Editing a minibinder against a RecX family regulator

The surface this binder covers belongs to a RecX family transcriptional regulator from Staphylococcaceae. It spans several helices, a few strand residues and neighboring loops, mixing hydrophobic side chains with polar and charged ones.

The target sequence, possibly a single domain, is: MLKITKLEVQKKNKERLNLFINNEFEMGIDQATYIYFNLRKDLEITKSKLQEIKDYDQYRQALNQAIVYLSHKKRTKYEVEKYLTDKEYGSDLIDRVIEYCQSNKYIDHKDYIESLKNTILKTTDKGTYHFERVANEKGLGHDFV

The 69-residue starting binder is: EEERRRRRRREDDDYDDEEEENKRILIAHYSFYIIQLLEKLKQVDEEEREVTRELLLHYFKKFFPALNQ

Predicted starting complex, target first:
Amino acid sequence: MLKITKLEVQKKNKERLNLFINNEFEMGIDQATYIYFNLRKDLEITKSKLQEIKDYDQYRQALNQAIVYLSHKKRTKYEVEKYLTDKEYGSDLIDRVIEYCQSNKYIDHKDYIESLKNTILKTTDKGTYHFERVANEKGLGHDFV
Amino acid sequence: EEERRRRRRREDDDYDDEEEENKRILIAHYSFYIIQLLEKLKQVDEEEREVTRELLLHYFKKFFPALNQ
């Protein structure tokens, strides 16, 4: 069994974490990988599970690049496929990325994207108000930094 | 050079319209992770809470400026 001994947010890229196993640096992972596998300190995993984490993280790296690419300009499915192929991702992984983007309406649906924005605005306003109120009451303006 | 500048200006105009649509894509992307991190924050113990808070703060810093622009 392998043991996760540390997880820390990277200094240069706050969207990635450093994963330490048995007190040694193993790899950087995307925050989506951290959430998906519910990784935490002292979690014990098999070598098979570690490989599963690595495979998923490669998929998330490709997916993140596709989302950024889509965010810069209107893109066709072919353009996204070519972009990821030029970055040397395998065709099976690229198909997963395209399917994810389509099923989550990142490529196709303004209405769905607007609905997600409205949901987080509603949730975040309550959360932001709570954090600001607690910080002001305690006089600790950066307790959460 | 003049034709290259005219093509750039035409792409910039398209980029401006797509930039607003593309901001919505990024906002949706950040919103999804903020929601997941808020839910995770409810479930984690003290040590993981700090990691979760650091991630959450990062996405808030990206989300709110993007929303206001």

All structures and effects on binding here are computational judgments of a predicted interface, not measurements. Each candidate is built on and compared with the reference, the best design so far. The first reference is the starting binder, which has no reliably predicted placement on the target. Edits always name binder residues.

The first candidate, Ser31Gly + Glu48Gln + Leu55Arg + Leu67Tyr, keeps predicted affinity near baseline. In its third helix, Arg55 lies against target Val9 and Leu17 and hydrogen-bonds to target Gln31 and the Lys14 backbone, while Gln48 meets target Arg40. Gly31 only grazes the target and Tyr67 makes no lasting contact. These contacts bring no clear gain, so the edits are dropped.

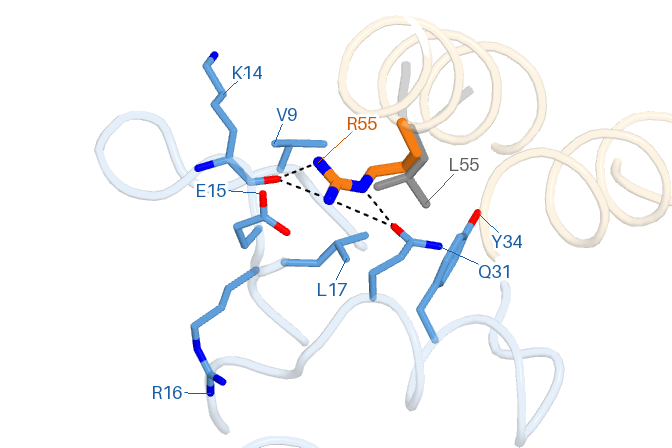
Leu55Arg near target Val9, Lys14, Leu17 and Gln31, with the old side chain gray, the new one orange and target residues blue. Only one of the repeated predictions is pictured each time, with dashes for its possible hydrogen bonds; the description keeps to bonds found in a majority of the models.

Asp13Thr + His29Tyr + Tyr59Asn is predicted to bind far better and becomes the reference. Tyr29, in the second helix, rests against target Ile67 and hydrogen-bonds to target Asn64. Asn59, in the third, hydrogen-bonds to target Gln31, while Thr13 has no stable partner. Tyrosine's ring and hydroxyl plausibly suit this partly greasy, partly polar patch, but no single edit can claim the gain.

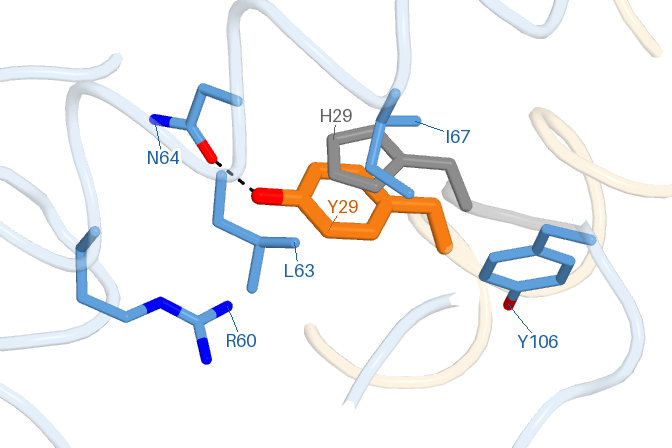
His29Tyr beside target Leu63, Asn64, Ile67 and Tyr106.

Asn22Glu + Leu26Gln + Tyr33Asn + Leu55Trp appears in the prediction to compromise binding severely, and is discarded. In the reference, Asn22 and Leu26 touch target Ser71, Tyr33 hydrogen-bonds to target Arg60, and Leu55 nestles among target Val9, Leu17, Gln31 and Tyr34. The candidate cannot be placed reliably. Tryptophan may crowd that pocket, though any of the edits could contribute.

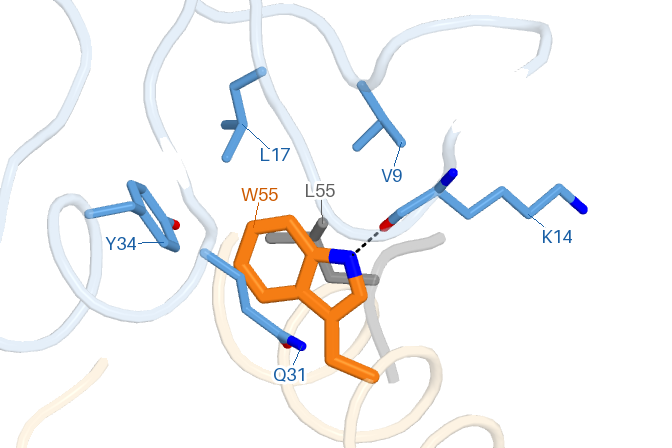
Leu55Trp among target Val9, Leu17, Gln31 and Tyr34.

With Asn22Gly + Tyr30Phe + Glu47Gln + Glu54Lys, predicted engagement likely remains steady, and the reference stays. Gly22 keeps only a glancing contact with target Ser71, and Phe30 lacks the hydroxyl that bonded to target Glu15. The salt bridges from Glu47 to target Lys41 and Glu54 to target Lys14 also vanish. These links may be dispensable, or new contacts made by binder Tyr29 may compensate.

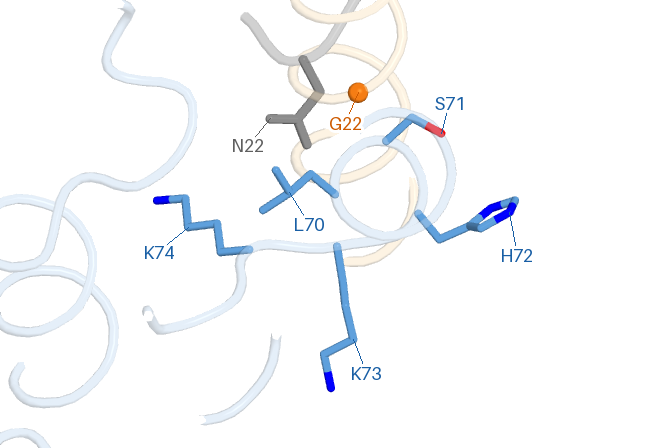
Asn22Gly beside target Ser71 and Lys73.

Tyr33Met + Glu47Ala + Glu54Gln + Leu55Arg sharply lowers predicted affinity and is rejected. No dependable placement remains. Losing the same two salt bridges was just tolerated, so suspicion falls on positions 33 and 55. Methionine cannot reproduce tyrosine's hydrogen bond to target Arg60, and arginine brings charge into a largely hydrophobic pocket. Its earlier neutral showing came against a reference with no settled interface to lose.

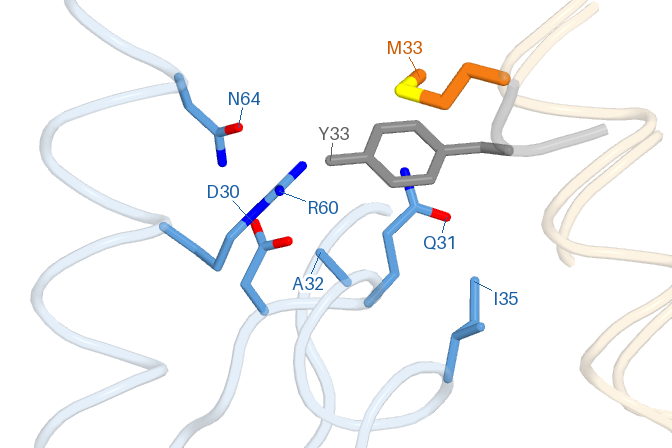
Tyr33Met laid onto the earlier design's pose, near target Gln31, Ala32 and Arg60.

Glu18Gln + Leu55Phe falls below the reference in predicted binding and is set aside. Gln18 touches target Lys73 instead of Lys74. Phe55 keeps leucine's partners and also reaches target Lys14, Glu15 and Arg16, while binder Glu54 loses its salt bridge. Touching more residues need not mean fitting better: the ring may be too bulky here, although its effect is not isolated.

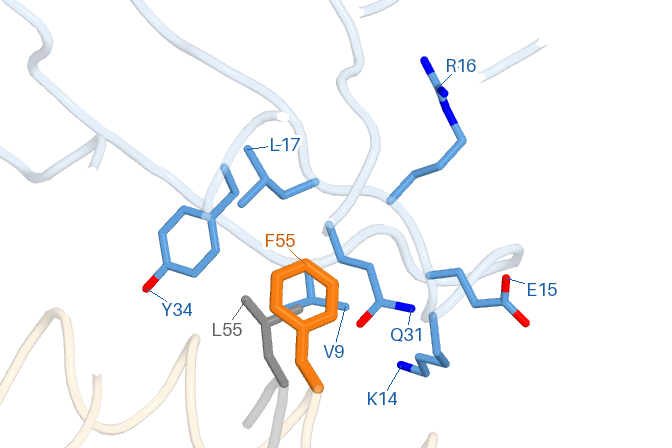
Leu55Phe among target Val9, Lys14, Glu15, Leu17 and Tyr34.

Asn22Tyr + Glu48Trp looks neutral in the prediction and is not kept. Tyr22 retains asparagine's neighbors, target Ser71 and Lys73. Trp48 gives up a hydrogen bond to target Tyr34 but spreads across target Ile4, Leu7, Leu39 and nearby residues. The contacts do not explain why this broader coverage earns nothing.

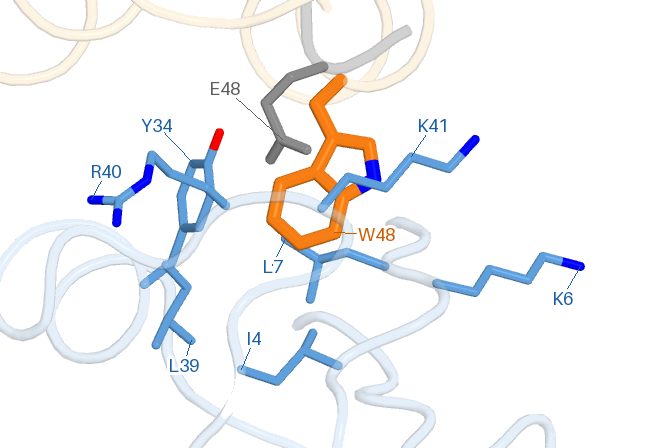
Glu48Trp against target Ile4, Leu7, Tyr34, Leu39 and Arg40.

Phe32Glu + Thr52Val likely strengthens modelled engagement and becomes the reference. Neither residue at position 32 holds a consistent contact. In the third helix, Val52 replaces threonine's hydrogen bond to target Tyr34 with nonpolar contact, and binder Tyr29 gains target Arg60, Leu63 and Tyr100. Valine may suit the aromatic ring better, and removing an unpartnered phenylalanine may also help.

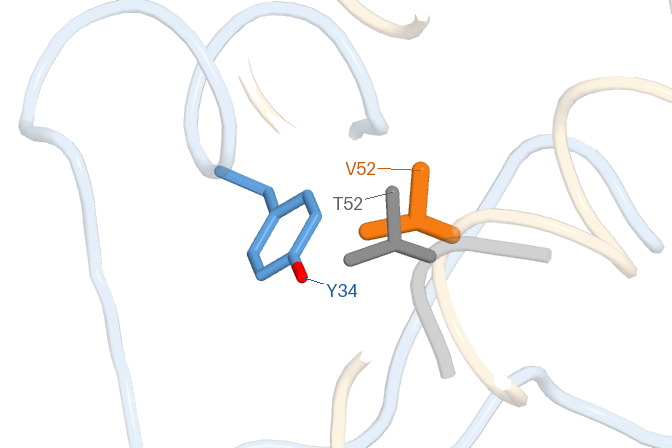
Thr52Val beside target Tyr34.

Glu18Trp + Lys62Leu leaves predicted affinity at baseline, so neither edit is retained. Trp18 still touches target Lys74 but loses glutamate's hydrogen bond to its backbone. Leu62 cannot form lysine's salt bridge with target Glu15. Both links seem expendable, though a new hydrogen bond from binder Asn22 to the target Leu70 backbone may offset them.

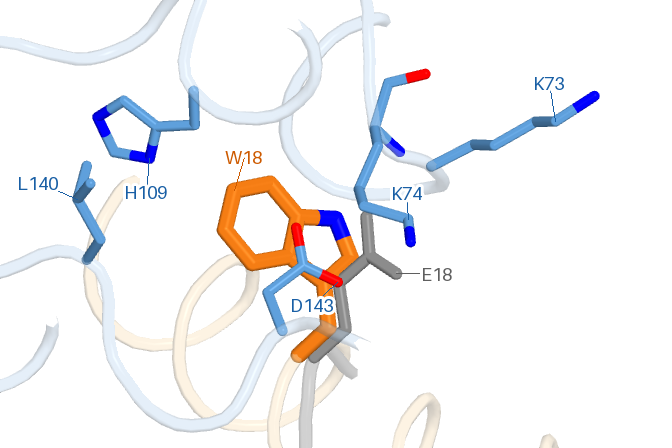
Glu18Trp near target Lys73 and Lys74.

Arg10Asn + Tyr33Arg + Gln36Asn + Asp45Gly is predicted to outperform the reference and replaces it. Arg33, in the second helix, trades tyrosine's hydrogen bond to target Arg60 for salt bridges with target Glu15 and Asp30 and a hydrogen bond to target Gln31. Asn36 draws back from target Ile35, and Asn10 and Gly45 have no regular partners. Pairing with both acids plausibly outweighs repulsion from nearby Arg60, something neither asparagine nor methionine at position 33 could offer, but the gain belongs to the whole set.

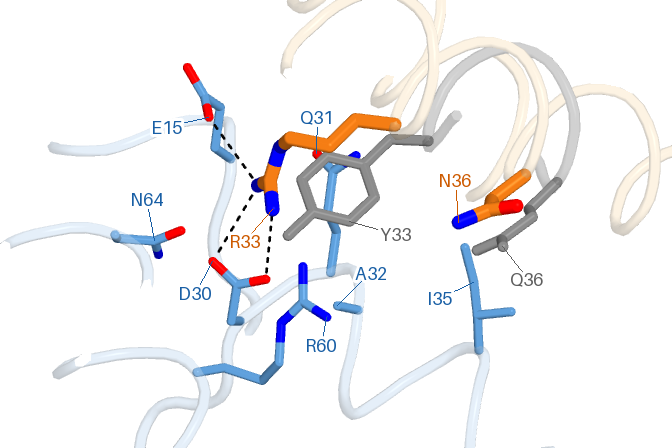
Tyr33Arg and Gln36Asn near target Glu15, Asp30, Gln31, Ile35 and Arg60.

Glu2Pro + Lys40Phe appears to boost computed binding, giving a new reference. Position 2 has no stable contact before or after. In the second helix, Phe40 loses lysine's hydrogen bond to target Asn38 but lies against target Tyr34, Ile35 and Asn38. An aromatic ring probably suits this hydrophobic patch, although the binder also repositions and proline could matter indirectly.

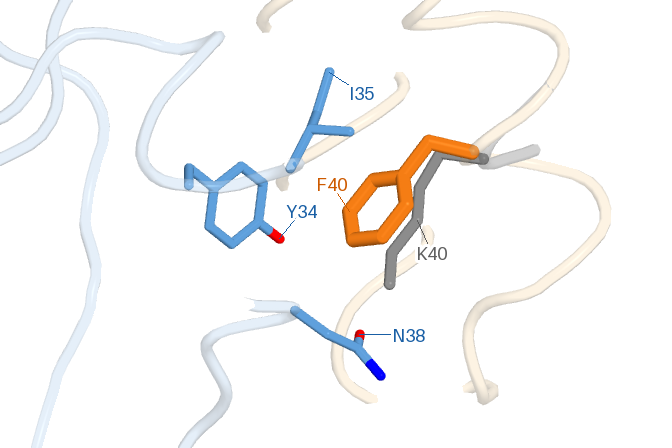
Lys40Phe near target Tyr34, Ile35 and Asn38, with the old binder laid onto the new pose.

Under Arg24Gln + Val51Thr, modelled engagement likely holds steady, and the reference stands. Gln24 loses arginine's contact with target Ile113 and salt bridge to Glu114, but also escapes repulsion from target Lys117, so the effects may cancel. Thr51, similar in shape to valine, stays against target Tyr34 as the binder resettles.

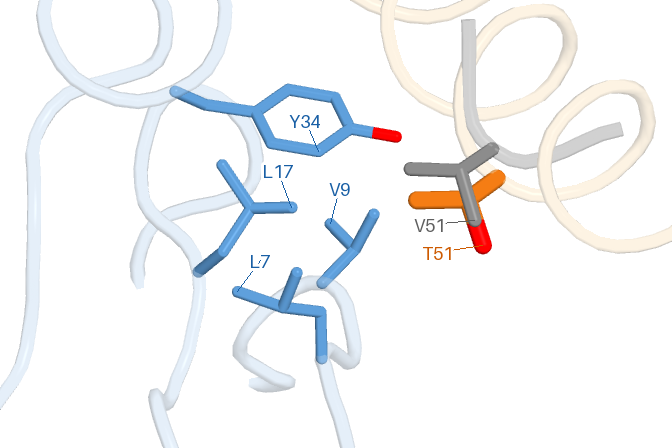
Val51Thr near target Leu7, Val9, Leu17 and Tyr34.

Glu11Tyr + Glu21Lys keeps expected affinity about level and is not adopted. Tyr11 finds target Thr119, where glutamate had no partner. Lys21 forfeits a hydrogen bond to target His109 and approaches the positive target Lys74. With the binder also moving, the gain and losses may balance.

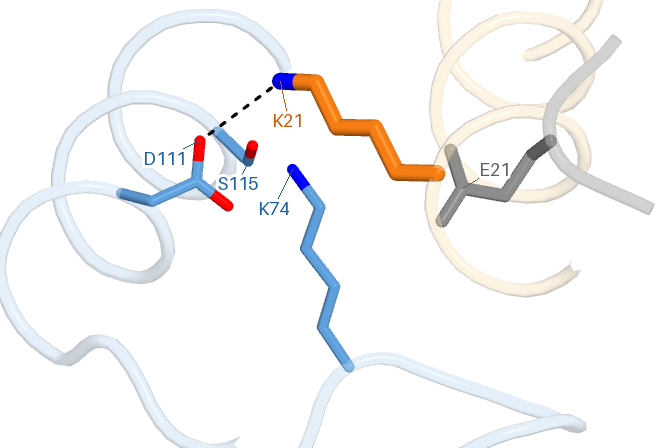
Glu21Lys near target Lys74, Asp111 and Ser115, with the old binder laid onto the new pose.

Glu18Ala + Leu37Ala is computed to be level with the reference, which stays. Ala18 touches target Lys73, where glutamate only skimmed that loop, and Ala37 loses most of leucine's contact with target Ile35. Neither long side chain seems essential, though the binder adjusts its position and exchanges some other contacts.

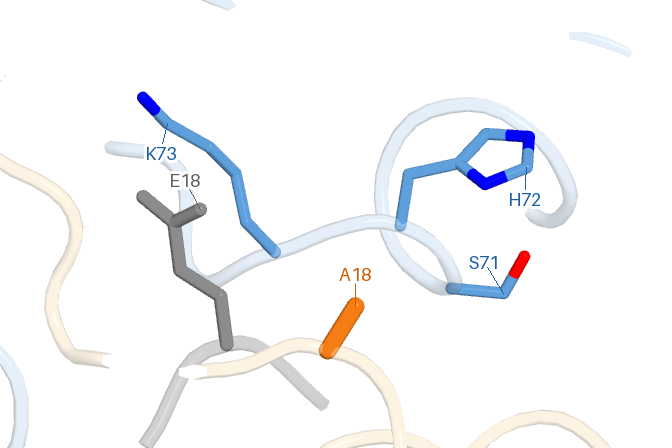
Glu18Ala near target Ser71, His72 and Lys73, with the old binder laid onto the new pose.

Asp14Asn + Glu32Met appears neutral for predicted binding and is left behind. Loop position 14 has no lasting contact either way. In the current reference, Glu32 hydrogen-bonds to target Tyr100, whereas Met32 merely brushes it in a shifted placement. That bond therefore seems to contribute little.

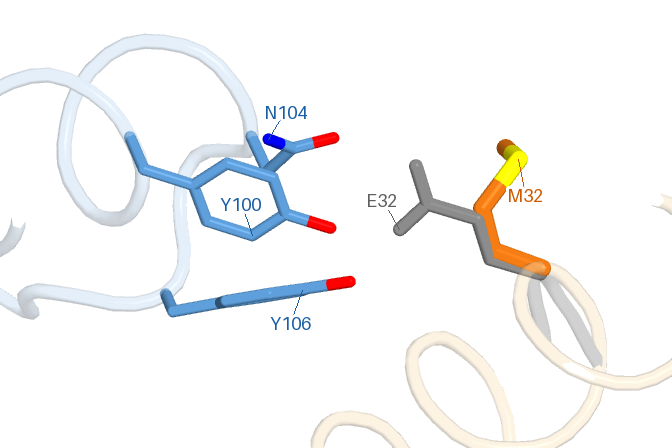
Glu32Met near target Tyr100, Asn104 and Tyr106.

With Tyr29Lys + Ser31Ala + Glu32Val + Lys62Met, predicted engagement likely fades, and the reference is kept. Ala31 preserves the contact with target Ile120, while Val32 and Met62 lose polar links that earlier candidates could spare. Lys29 still touches target Ile67 and pairs with Glu15, but abandons target Leu63, Asn64 and Tyr106. The binder moves, and its Arg33 loses the bridge to target Asp30. Removing Tyr29 is the likeliest cause, though it is not tested alone.

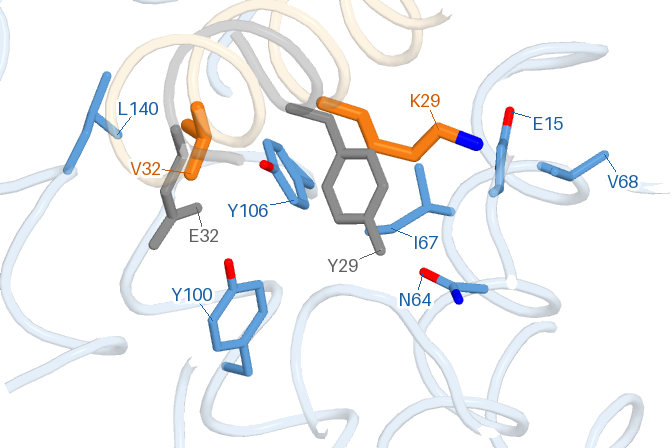
Tyr29Lys and Glu32Val near target Glu15, Asn64, Ile67, Tyr100 and Tyr106.

The best design overall is the Glu2Pro + Lys40Phe candidate, which also carries Arg10Asn, Asp13Thr, His29Tyr, Phe32Glu, Tyr33Arg, Gln36Asn, Asp45Gly, Thr52Val and Tyr59Asn. It is predicted to bind far better than the start, with a confidently modelled interface.

Its sequence is: EPERRRRRRNEDTDYDDEEEENKRILIAYYSERIINLLEFLKQVGEEEREVVRELLLHNFKKFFPALNQ

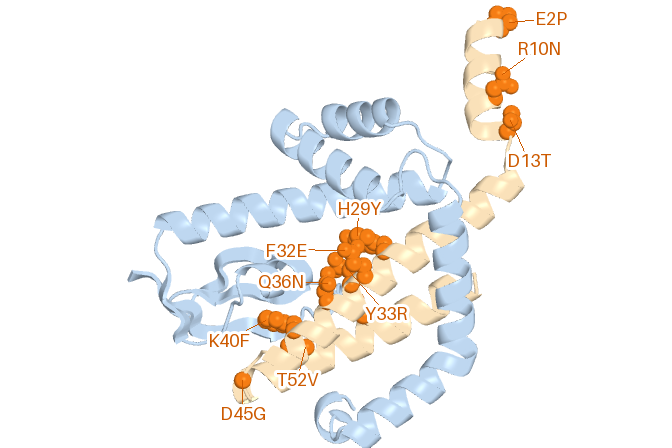
The whole final complex, with the target pale blue, the binder pale orange and side chains that differ from the start as orange spheres.

For this target, the predictions favor an interface carried by the binder's second and third helices. They favor tyrosine at position 29, combining contact with target Leu63, Ile67 and Tyr106 with a hydrogen bond to Asn64, and arginine at 33 to pair with target Glu15 and Asp30. Phenylalanine at 40 and valine at 52 suit the patch around target Tyr34, leucine at 55 fits beside target Val9 and Leu17, and asparagine at 59 supplies a hydrogen bond to target Gln31. Because the edits come in groups, these preferences are inferences.

Several outlying salt bridges appear dispensable, and tryptophan at 18 or 48 comes with no predicted gain. The predictions argue against aromatic bulk or positive charge at 55, asparagine or methionine at 33, and lysine in place of Tyr29.